Q: The target is Proteinase inhibitor I42 chagasin domain-containing protein, with the sequence MTSPRLLVPLSFALLSACAQQSSQPVDLDAESECPKRLQVGQILTLTLPSNPTTGYRWLVQNPAPNVLQSLGPEVYSAPEDTGIVGSSGLSTWRFQARATGEGNLVLVYQQPWAPEVRPVQTFDCAIRVN

The starting minibinder is SEENMTPEERALHQEITRIMKSFFRRKDEMSPEEIQAVLDELKRKKEEAEKMGGAEVIDFVEWGLIFVGAVLAARKLEVALNQ

Co-folded model of the target and the binder:
């Protein structure tokens, strides 16, 4: 009369609860915050003052590729509510920690068409991913 | 980087580089009309980059357009204030 069904079902339901641990995003806007420690999967958001109207741009010299993956291109946000040409805005980069290890995230502030000229600023941040 | 580009993209990148270096040397002595001509040339280079799908070259020329555009706006203001 009865179909024997192998019902060994309920033990697996408990495993889902452990996946809820959040990897909080990490913000970065100064070298004084470095070294930065991340967990695999965490998103790092770098924000730096930037003024493309001067011809200078933050160029990623070393994206720390052994530990980070870029999540897209630089996003520039112009300053609001100014009639003055030449005001600074903010540049933002997003990365994801993809592998354990250590690396340096290095950007240089220079004119992109004049790579032979020494950069006027450098940003260098040690990244440690666990 | 030049290593991520096709030979065609690299040639366009080099051409944009020459335009921008020349502009940077001359900009303080250029009229608004001369600066506009550089802006128009860069817009044509952006169209060329878009046809080849060269994302790196497109990004490169877009930042050049921002700079040249800003110099043009400042020069127009200077001319207006000195008239």
């Amino acid at each position: 009369m009865t179909s024997p069904r192998l019902l060994v079902p309920l033990s697996f339901a408990l495993l889902s609860a452990c996946a809820q641990q959040s990897s909080q995003p990490v913000d970065l806007d100064a070298e004084s915050e470095c070294p930065k420690r991340l967990q695999v999967g965490q998103i790092l958001t770098l924000t730096l003052p930037s003024n493309p109207t001067t011809g200078y741009r933050w160029l990623v010299q070393n994206p720390a590729p052994n530990v980070l993956q870029s999540l897209g291109p630089e996003v520039y946000s112009a300053p609001e509510d100014t009639g003055i040409v030449g005001s600074s805005g903010l540049s933002t980069w997003r990365f994801q920690a993809r592998a354990t290890g250590e690396g340096n995230l290095v950007l240089v502030y220079q004119q992109p068409w004049a790579p032979e000229v020494r950069p006027v600023q450098t940003f260098d941040c040690a990244i440690r991913v666990n | 980087s030049e290593e991520n580009m096709t030979p065609e993209e690299r040639a366009l990148h080099q051409e944009i580089t020459r335009i921008m270096k020349s502009f940077f040397r001359r900009k303080d002595e250029m009229s608004p009309e001369e600066i506009q001509a550089v802006l128009d040339e860069l817009k044509r280079k952006k169209e060329e980059a878009e046809k080849m799908g060269g994302a790196e070259v497109i990004d490169f020329v877009e930042w050049g357009l921002i700079f040249v555009g800003a110099v043009l706006a400042a020069r127009k203001l200077e001319v207006a204030l000195n008239q």

A: All structures and binding changes here come from computer predictions of each variant's interface, not from measurements.

Q: If F60H goes into the binder, is the complex more or less stable?

A: Less stable, by prediction. Phe60, in the binder's third helix, packs against the target's Pro112 and Trp113, whereas histidine only grazes Trp113 and Arg57. The salt bridge from binder Lys21 to target Glu116 also disappears. The smaller, more polar ring probably covers this nonpolar patch less well, and the starting design remains the baseline.

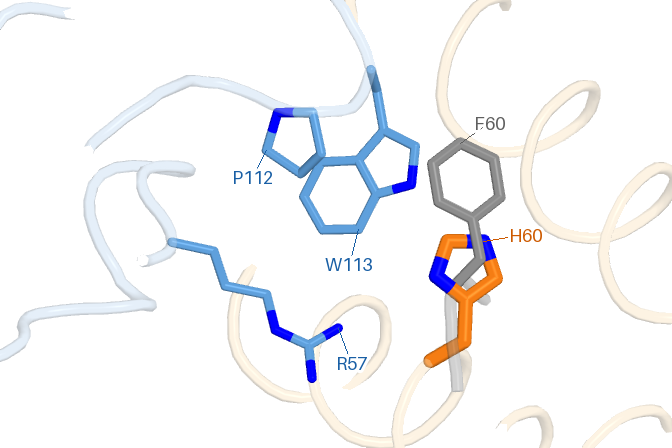
F60H is shown near target Arg57, Pro112 and Trp113, with the old side chain gray, the new one orange and target residues blue. Here and below, any dashes link polar atoms that lie close in one sampled model; only those that persist from model to model count as bonds in the text.

Q: Is K21E/A70V a gain-of-affinity pair?

A: No, it reduces predicted affinity. Glu21, in the binder's first helix, still touches the target's Trp113, but the reversed charge cannot pair with its Glu116. Val70, in the third helix, meets target Thr53 as alanine does. The lost salt bridge is a plausible cause, though valine may contribute. Neither replacement is kept.

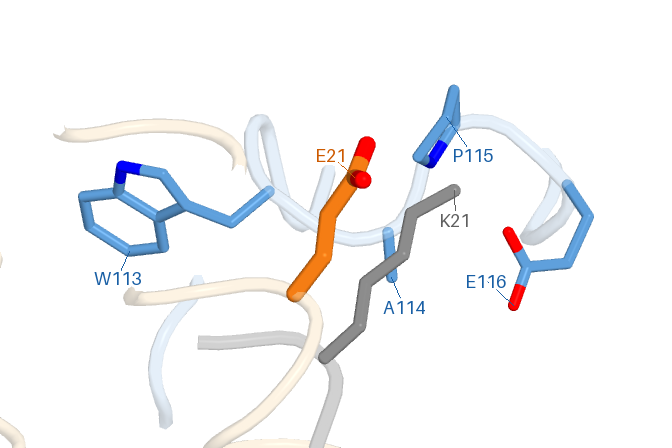
K21E is shown with target Trp113, Ala114, Pro115 and Glu116.

Q: Does K21G/G64F/A74F make this a weaker binder?

A: Yes, it is predicted to be far weaker, with no reliable bound arrangement. Glycine removes the lysine that reaches the target's Trp113 and Glu116, and may loosen the first helix. The phenylalanines add bulk to the third helix, where Gly64 and Ala74 only brush target Trp113 and Val85, respectively. The blame cannot be divided, and the baseline stands.

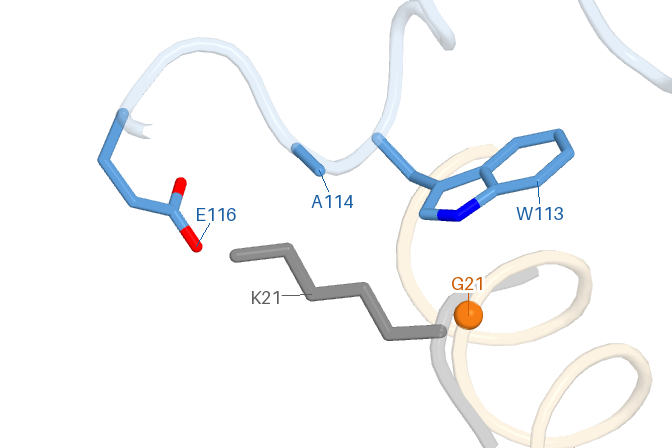
K21G is shown with target Trp113, Ala114 and Glu116.

Q: Which direction does binding move with F24Q/F60H/F67Y?

A: Upward in the prediction, making this the new baseline. In the third helix, Tyr67 keeps phenylalanine's contacts with target Thr54, Gly55 and Trp113 but leaves Thr53. Gln24, in the first helix, and His60 make lighter contact than the phenylalanines they replace. Binder Lys21 gains a hydrogen bond to the backbone of target Trp113, which may help. Since F60H alone is unfavorable, the benefit presumably comes from the other replacements or from the combination.

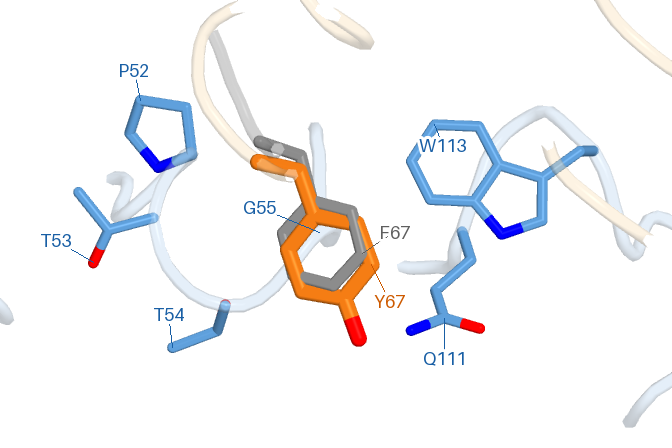
F67Y is shown with target Pro52, Thr53, Thr54, Gly55, Gln111 and Trp113.

Q: Does T17S/Q24T hurt or help binding?

A: It is predicted to help, and both first-helix replacements join the baseline. Ser17 rests against the target's Trp113 as threonine does. Thr24 hydrogen-bonds to that tryptophan, which glutamine only skims. Binder His60 now packs on it too, while Lys21 loses its backbone hydrogen bond. Small hydroxyl side chains may let the ring settle better, but neither replacement can be credited alone.

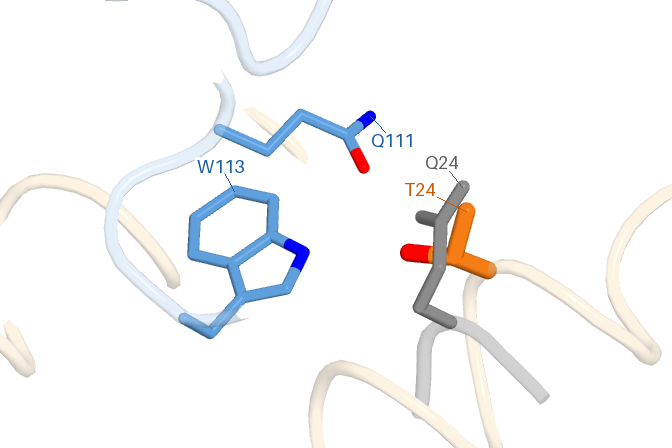
Q24T is shown with target Gln111 and Trp113.

Q: Can S17E/M20P/Y67Q be regarded as beneficial for engaging the target?

A: No, it is computed to be strongly detrimental, leaving no trustworthy model of the complex. All three original binder residues pack on the target's Trp113. Proline probably disrupts the first helix, glutamate puts a charge near the target's ring, and glutamine removes an aromatic surface. Any of these could matter, and all are dropped.

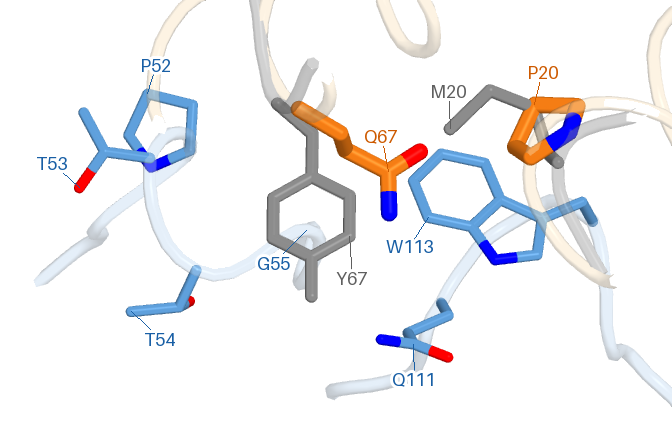
Y67Q and M20P are laid onto the earlier design's pose, with target Pro52, Thr53, Thr54, Gly55, Gln111 and Trp113.

Q: With K21F/A70N, is the complex more or less stable?

A: The prediction is less stable. Phe21 touches the target's Ala114, giving up lysine's packing on Trp113 and its salt bridge to Glu116. Asn70 keeps the contact with target Thr53 and adds a hydrogen bond to its backbone. That bond evidently does not rescue the pair, so the baseline is unchanged.

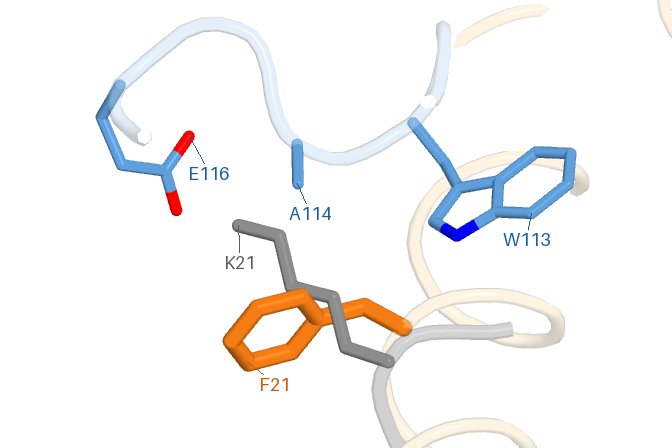
K21F is shown with target Trp113, Ala114 and Glu116.

Q: Is A70L a gain-of-affinity replacement?

A: No, modelled affinity falls. Leucine still meets the target's Thr53, but binder Ile66, one helical turn away, loses its contact with target Pro52. The larger side chain may push this part of the helix off the target. Ala70 stays.

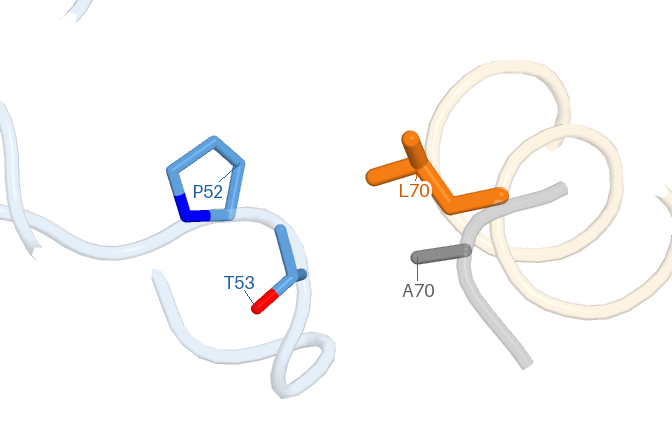
A70L is shown with target Pro52 and Thr53.

Q: Does K21R/A70L weaken binding?

A: Yes, a large weakening is predicted, and the pair is discarded. Leu70 again costs the contact between binder Ile66 and target Pro52. Arg21 packs on the target's Trp113 and hydrogen-bonds to its backbone, but forms no salt bridge with Glu116. The drop exceeds that of A70L alone, suggesting that positive charge is not enough and lysine's geometry matters.

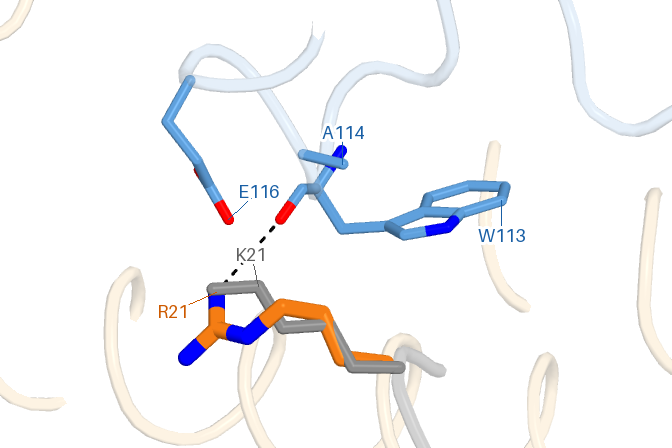
K21R is shown with target Trp113, Ala114 and Glu116.

Q: Which way does binding move with G64M?

A: Predicted binding rises, and Met64 enters the baseline. Glycine hardly reaches the target's Trp113, while methionine packs against both Pro112 and Trp113. Binder Trp63 also picks up target Tyr76, although His60 loses Trp113. The flexible, nonpolar side chain probably fills vacant space, and methionine generally suits a helix better than glycine.

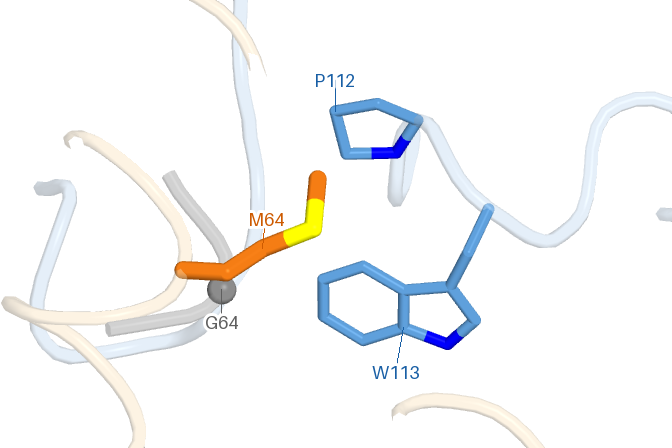
G64M is shown with target Pro112 and Trp113.

Q: Does K21L/W63N hurt or help?

A: It hurts greatly in the prediction and is not kept. Trp63, in the binder's third helix, spans the target's Pro52, Arg57, Glu74 and Tyr76, whereas asparagine reaches only Arg57. Leu21 keeps the packing on target Trp113 but has no charge for Glu116. Both a broad contact surface and a salt bridge are lost, so either could be responsible.

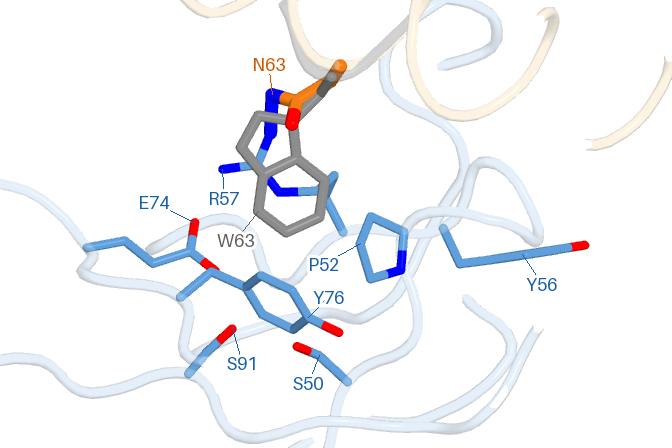
W63N is shown with target Ser50, Pro52, Tyr56, Arg57, Glu74, Tyr76 and Ser91.

Q: Is T24M beneficial for engaging the target?

A: No, it is predicted to be very detrimental, so Thr24 stays. In this baseline, threonine only lightly touches the target's Trp113, and methionine packs against it. Meanwhile, target Thr53 trades its contact with binder Ile66 for one with Tyr67. The longer side chain may shift how the binder sits, but the contacts do not explain so large a loss.

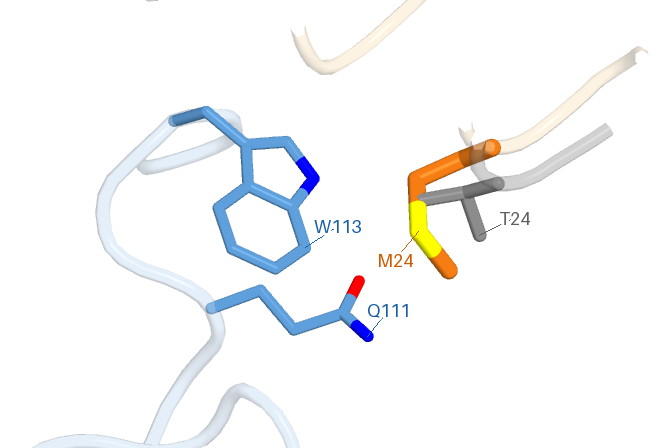
T24M is shown with target Gln111 and Trp113.

Q: If M20L/M64A/Y67F goes in, is the complex more or less stable?

A: Much less stable, as modelled. Leu20 still packs on the target's Trp113, but Ala64 gives up methionine's hold on Pro112 and Trp113. Phe67 exchanges target Thr54 for Thr53, and binder Lys21 loses its salt bridge. Shrinking residue 64 is a likely contributor, given the earlier G64M trial, though it is not isolated here. The baseline holds.

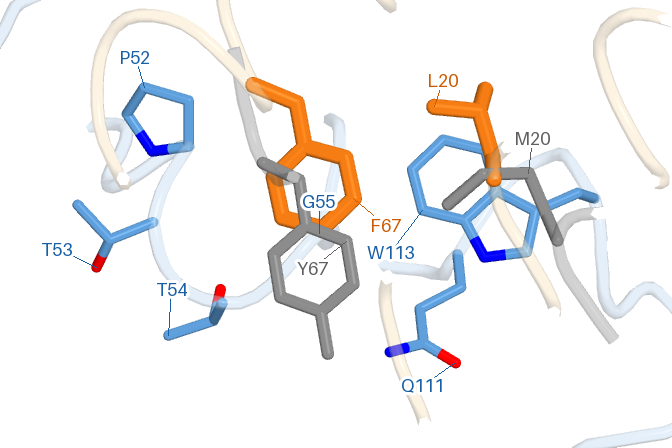
Y67F and M20L are shown with target Pro52, Thr53, Thr54, Gly55, Gln111 and Trp113.

Q: Does D59E bring a gain in affinity?

A: No, computed affinity decreases. Asp59, in the binder's third helix, forms a salt bridge with the target's Arg57. Glutamate keeps that bridge and adds packing, but its extra length brings it near the target's negatively charged Glu74. Repulsion probably outweighs the added contact, and aspartate is retained.

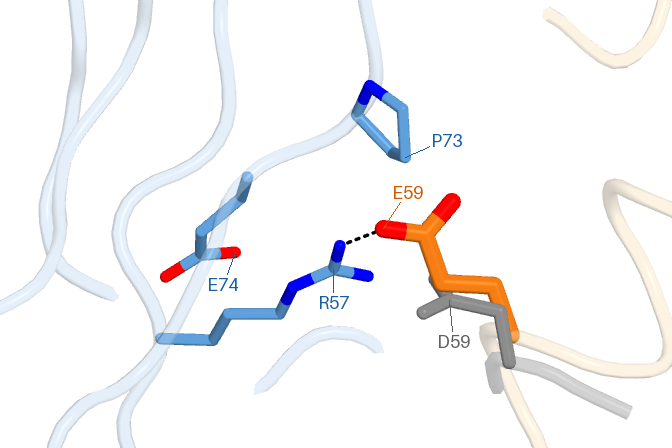
D59E is shown with target Arg57, Pro73 and Glu74.

Q: Does S17Q make this a weaker binder?

A: No, predicted binding is about the same. Glutamine lies against the target's Trp113 as serine does, and binder Met64 loses its contact with target Pro112 at no clear cost. The position seems to tolerate neutral polar side chains of different lengths. With no gain, Ser17 stays.

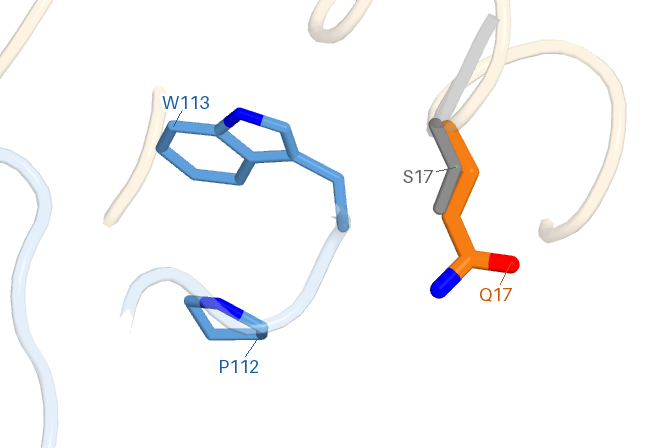
S17Q is shown with target Pro112 and Trp113.

Q: Which direction does binding take with S31T/H60F/W63N?

A: Sharply downward, by prediction, so the baseline stays. Residue 31 lies in a binder loop and makes no lasting target contact as serine or threonine. Phe60 adds target Trp113 to histidine's contact with Pro112, but Asn63 again keeps only Arg57 of tryptophan's four partners. Both trials containing W63N fare badly, which points to the missing tryptophan without proving it.

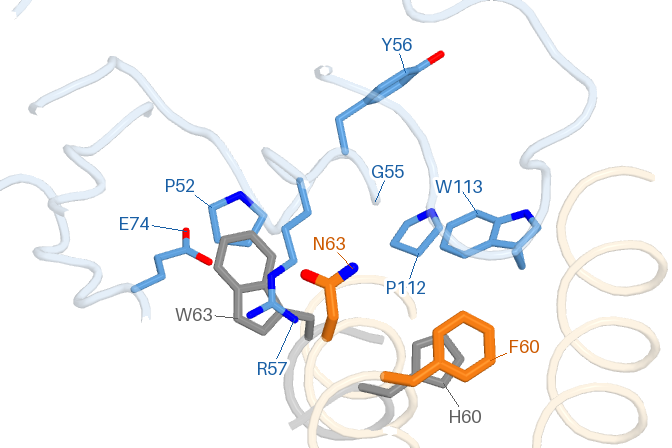
W63N and H60F are shown with target Pro52, Gly55, Tyr56, Arg57, Glu74, Pro112 and Trp113.

Q: Which design is best overall?

A: The one carrying T17S/F24T/F60H/G64M/F67Y, which has a confidently modelled interface and is predicted to bind far better than the start. Its sequence is SEENMTPEERALHQEISRIMKSFTRRKDEMSPEEIQAVLDELKRKKEEAEKMGGAEVIDHVEWMLIYVGAVLAARKLEVALNQ

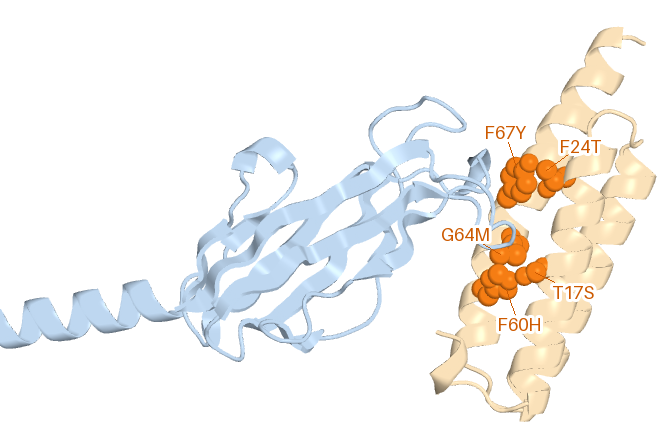
The final complex is shown with the target pale blue, the binder pale orange and the side chains that differ from the start as orange spheres.

Q: What does this target want from a binder?

A: The predictions favor two helices surrounding the target's Trp113, using binder Ser17, Met20, Lys21, Met64 and Tyr67. Position 64 benefits from a flexible nonpolar side chain, and the best design has an aromatic ring at 67 against target Thr54 and Gly55. Position 17 accepts serine or glutamine, while 24 does better with small threonine than with methionine. His60 sits against target Pro112, though it is favored only in combination with other replacements.

They also favor a broad ring at binder position 63, where tryptophan covers target Pro52, Arg57, Glu74 and Tyr76. Nearby, the binder's nonpolar Ile66 lies against target Pro52 and Thr53, and its small Ala70 against Thr53. Two salt bridges complete the interface: binder Lys21 to target Glu116, and binder Asp59 to target Arg57.

The predictions argue against replacing Lys21, even with arginine, shrinking Trp63, enlarging Ala70, or extending the acid at 59 toward target Glu74. Proline within the first helix is also best avoided, though that rests on general chemistry and one combined trial.